User: The target is a bacterial DUF6314 domain-containing protein: MFDLWQELQKINHYHYQSQPGANSVMGWAGAGSGDVTCELDDQQTLYFKEAGQFTLQQNGYTVDTQNEFIWQRLNEHQIKLLHSRFGRNNAVELFVLSYHAETQQWISDAAHVCADDLYSSTVQWQDNAVEFSWTITGPRKQENLHYRYTR

The starting design is a 73-residue minibinder: KLVLTPPADPFDAIDQVAGQLQNLDAQDRKLIKILFQMMKERGLDIEKSYQKLLKNANPEDQKVIREAMKEVQ

Modelled complex:
Amino acid sequence: MFDLWQELQKINHYHYQSQPGANSVMGWAGAGSGDVTCELDDQQTLYFKEAGQFTLQQNGYTVDTQNEFIWQRLNEHQIKLLHSRFGRNNAVELFVLSYHAETQQWISDAAHVCADDLYSSTVQWQDNAVEFSWTITGPRKQENLHYRYTR
Amino acid sequence: KLVLTPPADPFDAIDQVAGQLQNLDAQDRKLIKILFQMMKERGLDIEKSYQKLLKNANPEDQKVIREAMKEVQ
Repeated sequence: MFDLWQELQKINHYHYQSQPGANSVMGWAGAGSGDVTCELDDQQTLYFKEAGQFTLQQNGYTVDTQNEFIWQRLNEHQIKLLHSRFGRNNAVELFVLSYHAETQQWISDAAHVCADDLYSSTVQWQDNAVEFSWTITGPRKQENLHYRYTR
Repeated sequence: KLVLTPPADPFDAIDQVAGQLQNLDAQDRKLIKILFQMMKERGLDIEKSYQKLLKNANPEDQKVIREAMKEVQ
């Protein structure tokens, strides 16, 4: 069984790739990496701070980045993912991940965040890492994102 | 020093820059130029974003923003 909740608490590093689709006018192509700092609250909420740099594929320019995800354990086989873009008191729900034992993956339900955009994601264990892939599809948006989280 | 939160669509990036305007340096100017250049290359409207940055900037930072805009082709 892939215990995503336990593995997330052990993460210290991230690698991130963004590959916008052919019809996307909004995304950045490139890759980034950095450190992850975890803060566990009440045994059920994990604050997941990312700090590092992102390098644009187009011109090699590197920008400092920071981000914070909130992982919330709902039960043994469901974890909610939120983003604290507008502060922890106004966290934006992204989707709920459910465990699928037949594939050993955590897969997003059909939930949407902010009306017009569709989110789809999978999380799996591969090569001693948490591999987290998602897509965001909207009227003018096609974003393909890949995170690799390691100890 | 400017720090961005992904995912950085150009308009979201401009909003983040507008909230961090203080003592912009040469690296910050390069970032602002890159954002404007990206918007131009994609056919997006730059003028509103440019005015938003100017409105949120002190006179010294306004100079940096104007210099970045002049360098956009």

How does it sit?

Reply: The binder's N-terminal loop runs along a target strand, with Leu4 making backbone hydrogen bonds to the target's Asp64 and Gln66. Helix 1 meets target Met26 and Arg85, while helix 2 covers target Trp28 and Tyr61. All structures and outcomes here are computed, not measured.

User: What does P6M/P10V/Q27R do?

Reply: Predicted affinity rises, and this variant becomes the parent. In the loop, Pro6 touched only target Thr65; Met6 also reaches Tyr16, Trp28 and Phe54, and hydrogen-bonds through its backbone to Gln66 and Asn67. Val10, in helix 1, adds a backbone bond to target Met26. Unlike proline, both have an amide hydrogen to donate. Arg27, in helix 2, adds bonds to target Thr62 and Asp64. Any of these could contribute.

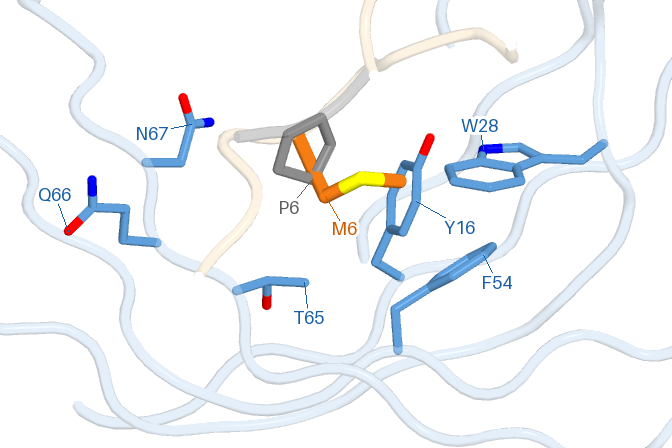
P6M near target Tyr16, Trp28, Phe54 and Thr65, with the old side chain gray, the new one orange and target residues blue. Each close-up shows one of several predicted models, with close polar atoms joined by dashes; the text counts only contacts that most of the models share.

User: And R27Y/M38I?

Reply: It scores below the parent. Tyr27 keeps the backbone bond to target Tyr61 but loses arginine's hydrogen bond to Thr62 and salt bridge with Asp64. Further along helix 2, the shorter Ile38 only grazes target Trp28, which methionine packed against.

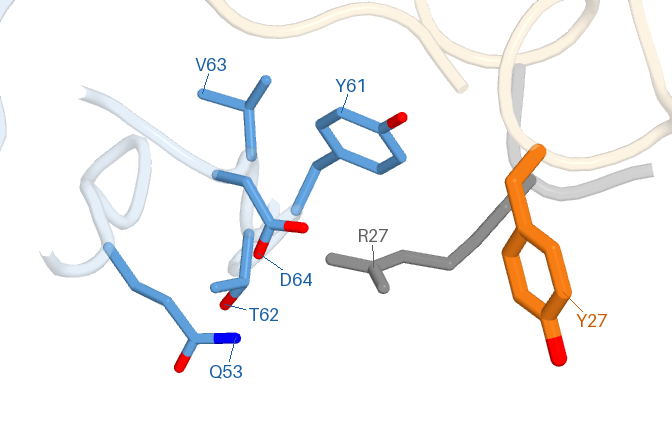
R27Y beside target Tyr61, Thr62 and Asp64.

User: What about V3T/A8F/K30E?

Reply: The variant scores level with the parent, which stays. Thr3 covers the same target strand as valine, and Glu30 rests on target Tyr61 as lysine did. In the loop, Phe8 trades a backbone bond to target Trp28 for packing, while binder Leu4 and Met6 lose that ring. Gains and losses may cancel.

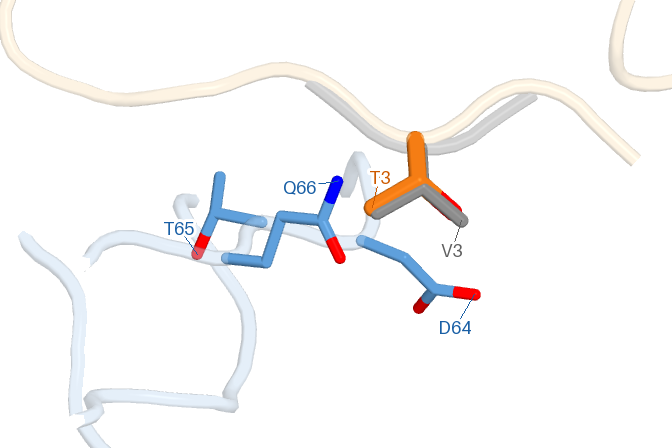
V3T against target Asp64, Thr65 and Gln66.

User: How does M6W/R42M fare?

Reply: Far below the parent, with no reliable binding arrangement predicted. Tryptophan may be too bulky for Met6's place among the target's aromatics, and methionine cannot reproduce the hydrogen bonds from Arg42, in helix 2, to the backbone of target Val25 and Gly27.

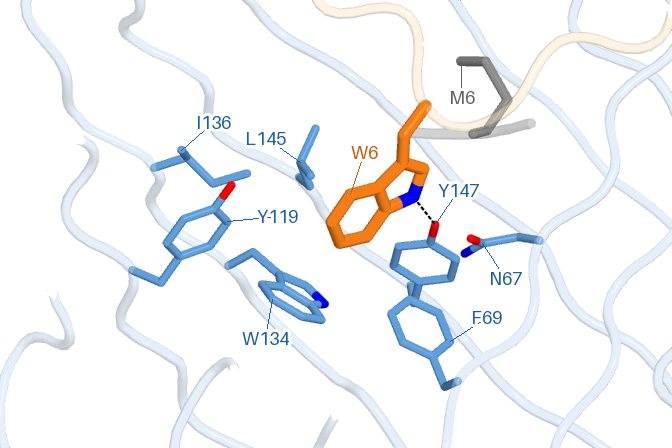
M6W with target Phe69, Trp134, Leu145 and Tyr147.

User: L4Y/F11N?

Reply: Predicted affinity falls sharply, and the model cannot place the binder with confidence. Leu4 fitted against target Trp28 and Val63, where tyrosine may be too large. Asparagine also puts a polar group where Phe11, in helix 1, covered target Met26.

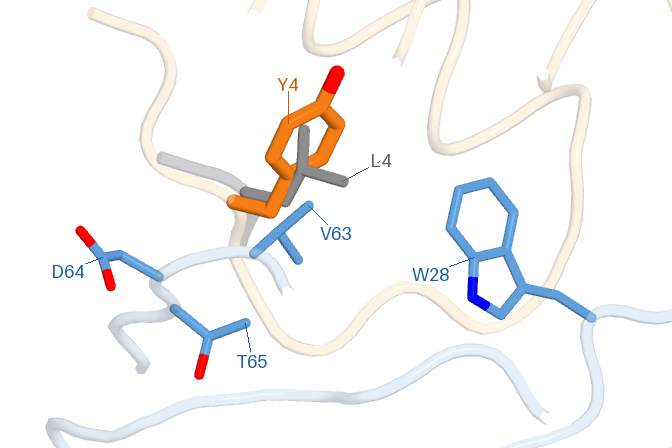
L4Y near target Trp28 and Val63.

User: What comes of A8M/R42S?

Reply: Predicted affinity falls. Met8 packs against target Trp28 in place of alanine's backbone bond, and binder Met6 loses target Trp28, Phe54 and Thr65. Ser42 seems too short to reach the backbone groups that arginine bonded to, and merely brushes target Met26.

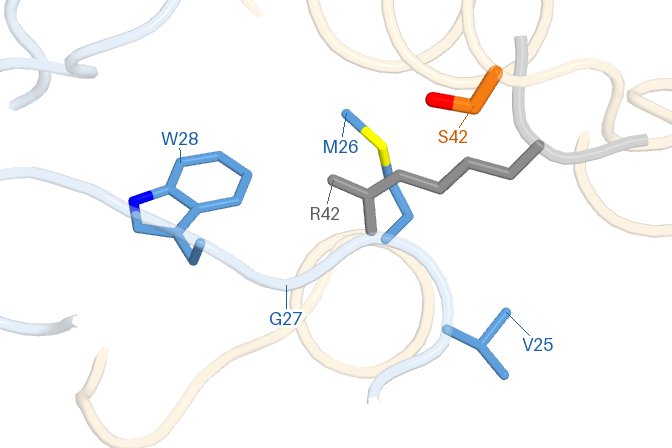
R42S by target Val25, Met26 and Gly27.

User: And F11P/Q22G?

Reply: This scores above the parent and replaces it. Pro11 still lies on target Met26, and binder Val10 and Arg27 gain packing on target Trp28 and Tyr61. Loop position 22 has no lasting target contact either way. Proline often suits a helix's first turn and glycine a tight bend, so the benefit may lie in the binder's own shape.

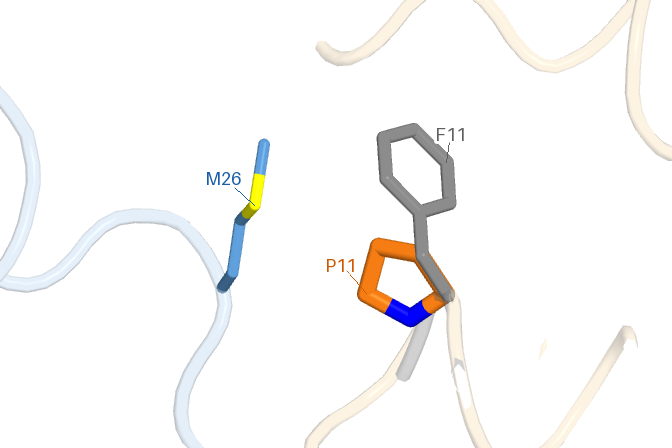
F11P against target Met26.

User: What happens with P11F/G22Q/R27Q?

Reply: It scores below the new parent. Phe11 still covers target Met26, but binder Val10 loses target Trp28. Gln27 keeps target Tyr61 while dropping arginine's bond to the Thr62 backbone. Since the variant also undoes both recent substitutions, the cost of Gln27 alone is unclear.

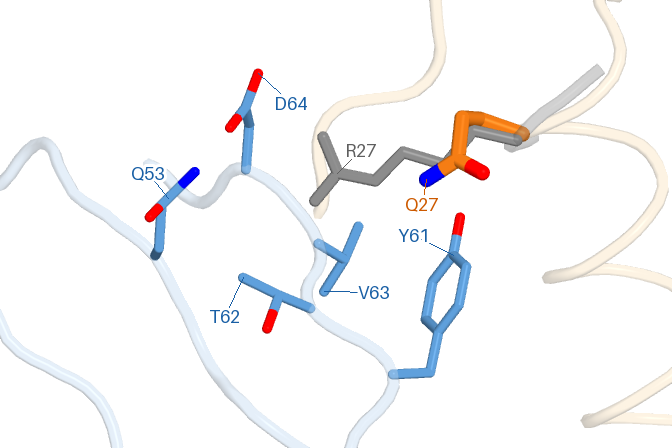
R27Q beside target Tyr61 and Thr62.

User: A8V/P11Y?

Reply: Predicted affinity falls. Branched Val8 gives up the backbone bond to target Trp28 and hardly touches it, and binder Met6 and Val10 lose that ring too. Tyr11 contacts target Met26 as proline did, so its bulk adds no new partner.

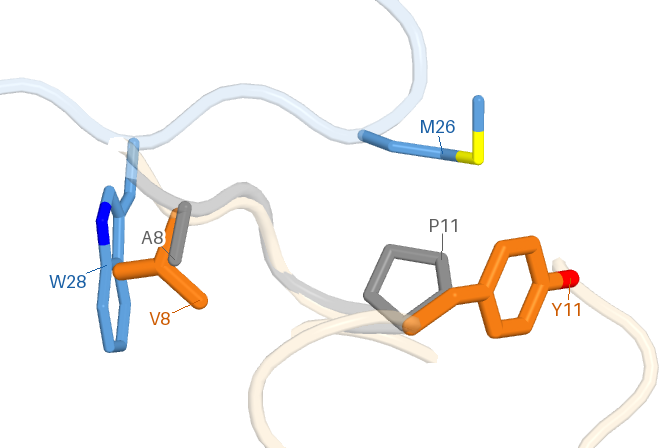
A8V/P11Y with target Met26 and Trp28.

User: How about L4S/A8G/K30Q?

Reply: It scores far below the parent, and no dependable complex emerges. Serine removes Leu4's hydrophobic contact with target Trp28 and Val63, and glycine may loosen the loop. Gln30 replaces the lysine on target Tyr61, though the three effects cannot be separated.

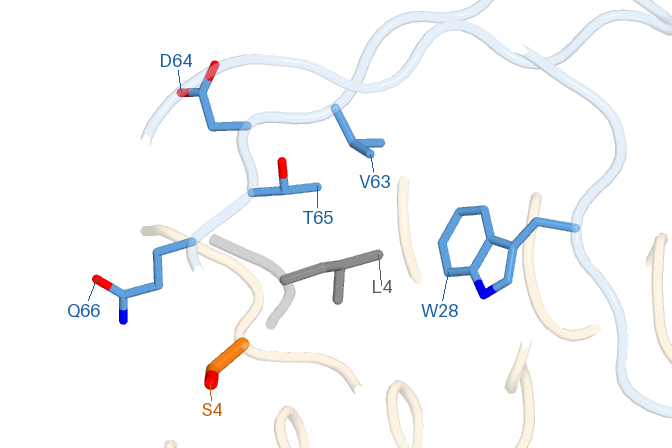
L4S near target Trp28 and Val63.

User: What does L31K/L35Y give?

Reply: A steep fall in predicted affinity, with the binder's position left uncertain. These helix 2 leucines rested on target Tyr61 and Trp28, respectively. A charge at the first and a larger ring at the second probably suit that hydrophobic surface poorly.

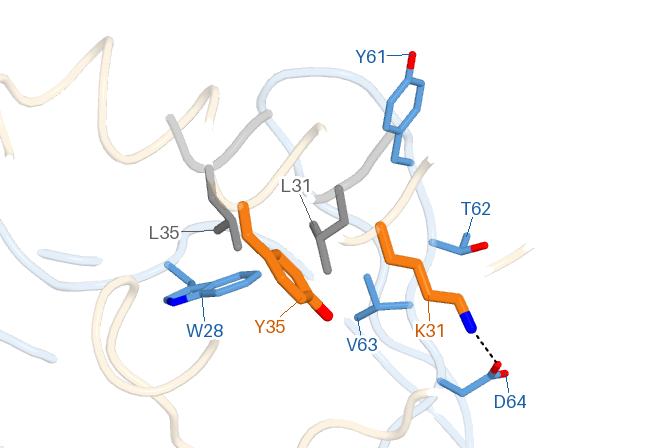
L31K/L35Y with target Trp28, Tyr61 and Val63.

User: And T5Y/Q16N?

Reply: The variant scores below the parent. In the loop, Tyr5 still leans on target Arg85 but loses threonine's hydrogen bond to Gln66. Shortening helix 1's Gln16 removes its faint contact with that arginine. Binder Arg27 also loses its bond to target Thr62.

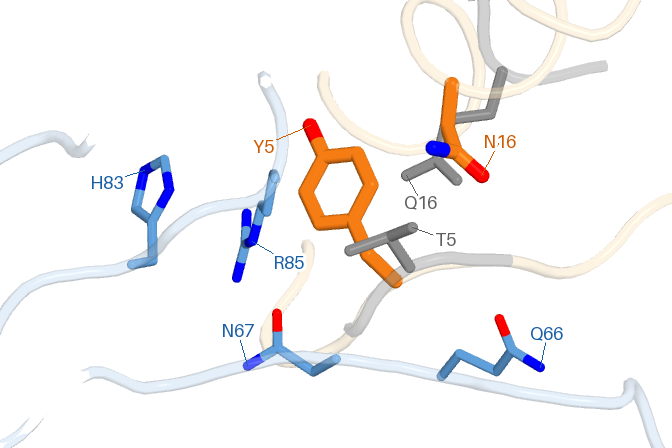
T5Y/Q16N around target Gln66 and Arg85.

User: M6F/R27E?

Reply: Predicted affinity falls. Phe6 reaches the same hydrophobic target residues as methionine but lacks its backbone bond to Gln66. Glu27 loses the packing on target Tyr61 and the bond to Thr62, and brings a negative charge near Asp64, which may repel it.

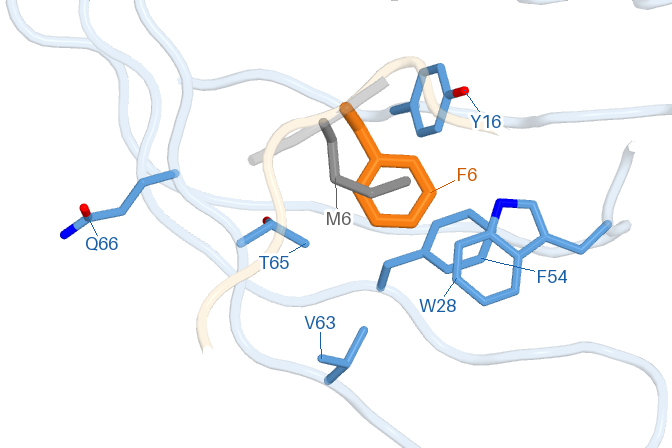
M6F among target Tyr16, Trp28, Phe54 and Thr65.

User: What about K1R/M6V?

Reply: It scores below the parent. At the N-terminus, Arg1 preserves lysine's salt bridge with target Asp64, making Val6 the likelier cause. It retains target Tyr16 and Thr65 but falls short of Trp28 and Phe54, and the backbone bond to Gln66 disappears.

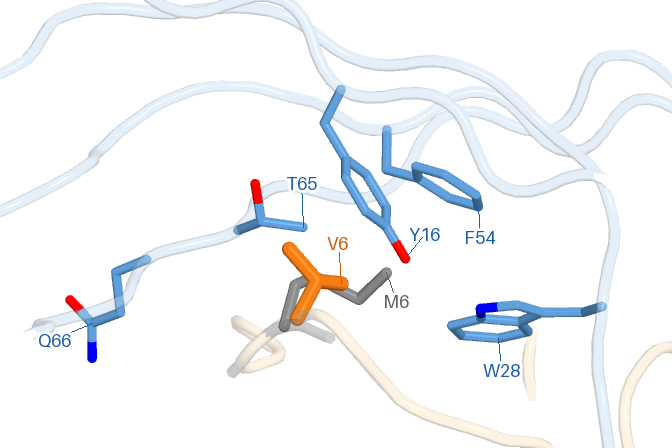
M6V with target Tyr16, Trp28, Phe54 and Thr65.

User: How does P7L/D12E/L31M do?

Reply: Far below the parent. In the loop, Pro7 nestled against target Tyr16, Trp134 and Leu145; leucine keeps only Trp134 and picks up Phe69. Glu12, in helix 1, maintains the salt bridge with target Arg85, while Met31 shifts from target Tyr61 to Val63.

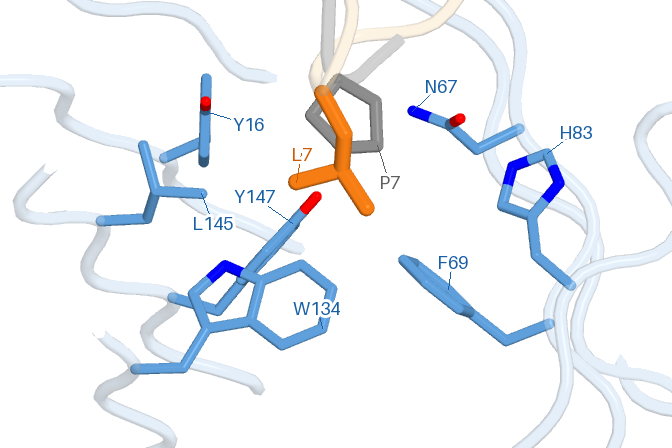
P7L among target Tyr16, Phe69, Trp134 and Leu145.

User: And P7K/D12E?

Reply: Predicted affinity falls steeply here too. Lys7 touches only target Trp134, and binder Met6 loses target Trp28 and Phe54. Proline's compact, rigid ring may both fit this site and position its neighbor. Both variants carry Glu12, however, so it could share the blame despite keeping its salt bridge.

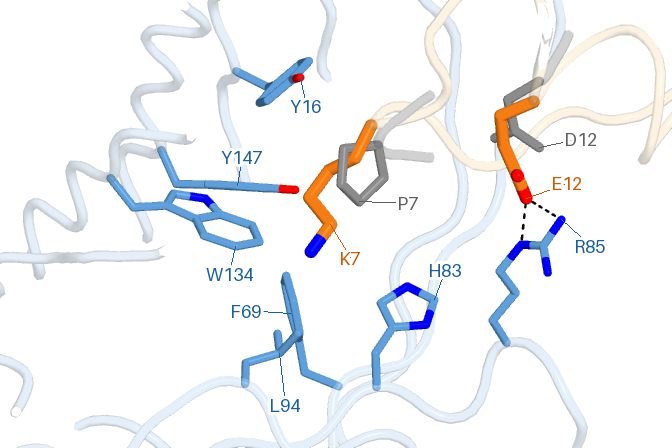
P7K/D12E with target Tyr16, Arg85 and Trp134.

User: What does K30R/F36L do?

Reply: Predicted affinity rises, making this the parent. Arg30 lies against target Tyr61 as lysine did, and Leu36, also in helix 2, has no stable target contact, like the phenylalanine before it. Binder Met38 even loses target Trp28. The contacts do not explain the gain.

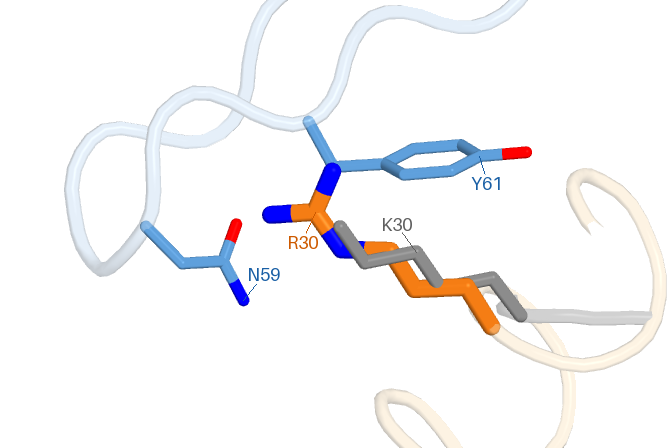
K30R near target Asn59 and Tyr61.

User: Q16M/L44F?

Reply: It scores far below the parent. Met16 only skims target Arg85, as glutamine did. Phe44, in the loop after helix 2, adds target Met26 to leucine's contact with Val25. Yet binder Thr5, Met6 and Met38 lose target Gln66, Tyr16 and Leu56, respectively, suggesting that the binder sits differently.

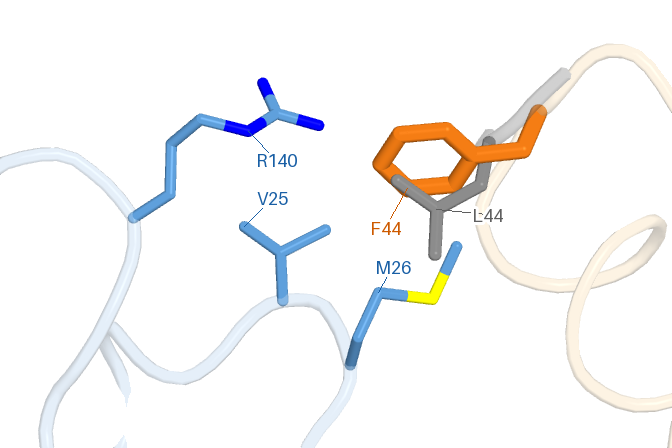
L44F beside target Val25 and Met26.

User: And L4M/L35M?

Reply: The fall in predicted affinity is large. Met4 keeps target Val63 and its backbone bonds but loses Trp28, which Met35 still touches. Binder Thr5 and Met6 both lose hydrogen bonds to target Gln66. Leucine's branched shape may seat the loop better than flexible methionine.

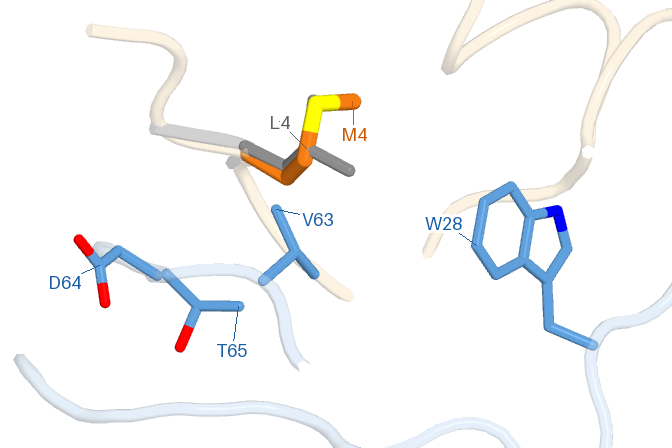
L4M near target Trp28 and Val63.

User: Which design is best overall?

Reply: The one carrying P6M/P10V/F11P/Q22G/Q27R/K30R/F36L, which scores far above the start and has a confidently predicted interface: KLVLTMPADVPDAIDQVAGQLGNLDARDRRLIKILLQMMKERGLDIEKSYQKLLKNANPEDQKVIREAMKEVQ

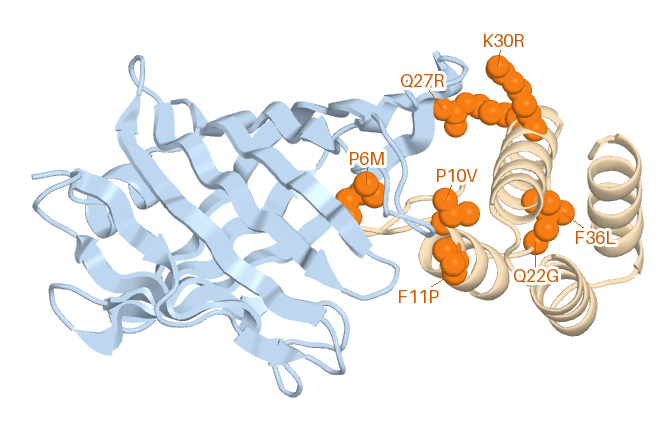
The final complex, with the target pale blue, the binder pale orange and side chains that differ from the start as orange spheres.

User: What does this target want from a binder?

Reply: The predictions favor a loop hydrogen-bonded along target Asp64 to Gln66, with closely fitted hydrophobic side chains. Leu4 meets target Trp28 and Val63, long, flexible Met6 reaches Tyr16, Trp28 and Phe54, and Pro7 sits against Trp134 and Leu145. Thr5 and small Ala8 add hydrogen bonds.

In helix 1, they favor Val10 and Pro11 by target Met26, and Asp12 opposite Arg85. In helix 2, they favor leucines at 31 and 35 on the target's aromatic rings, Arg27 and Arg30 at target Tyr61, and long, hydrogen-bonding Arg42 reaching the target backbone from Val25 to Gly27.

Binder positions 3 and 30 look more tolerant. The changes to avoid are replacing Leu4 or Pro7, shortening Met6 or making it aromatic, putting charge or bulk at the helix 2 leucines, and removing Arg27 or Arg42. Because substitutions came in groups, each single-position preference remains an inference.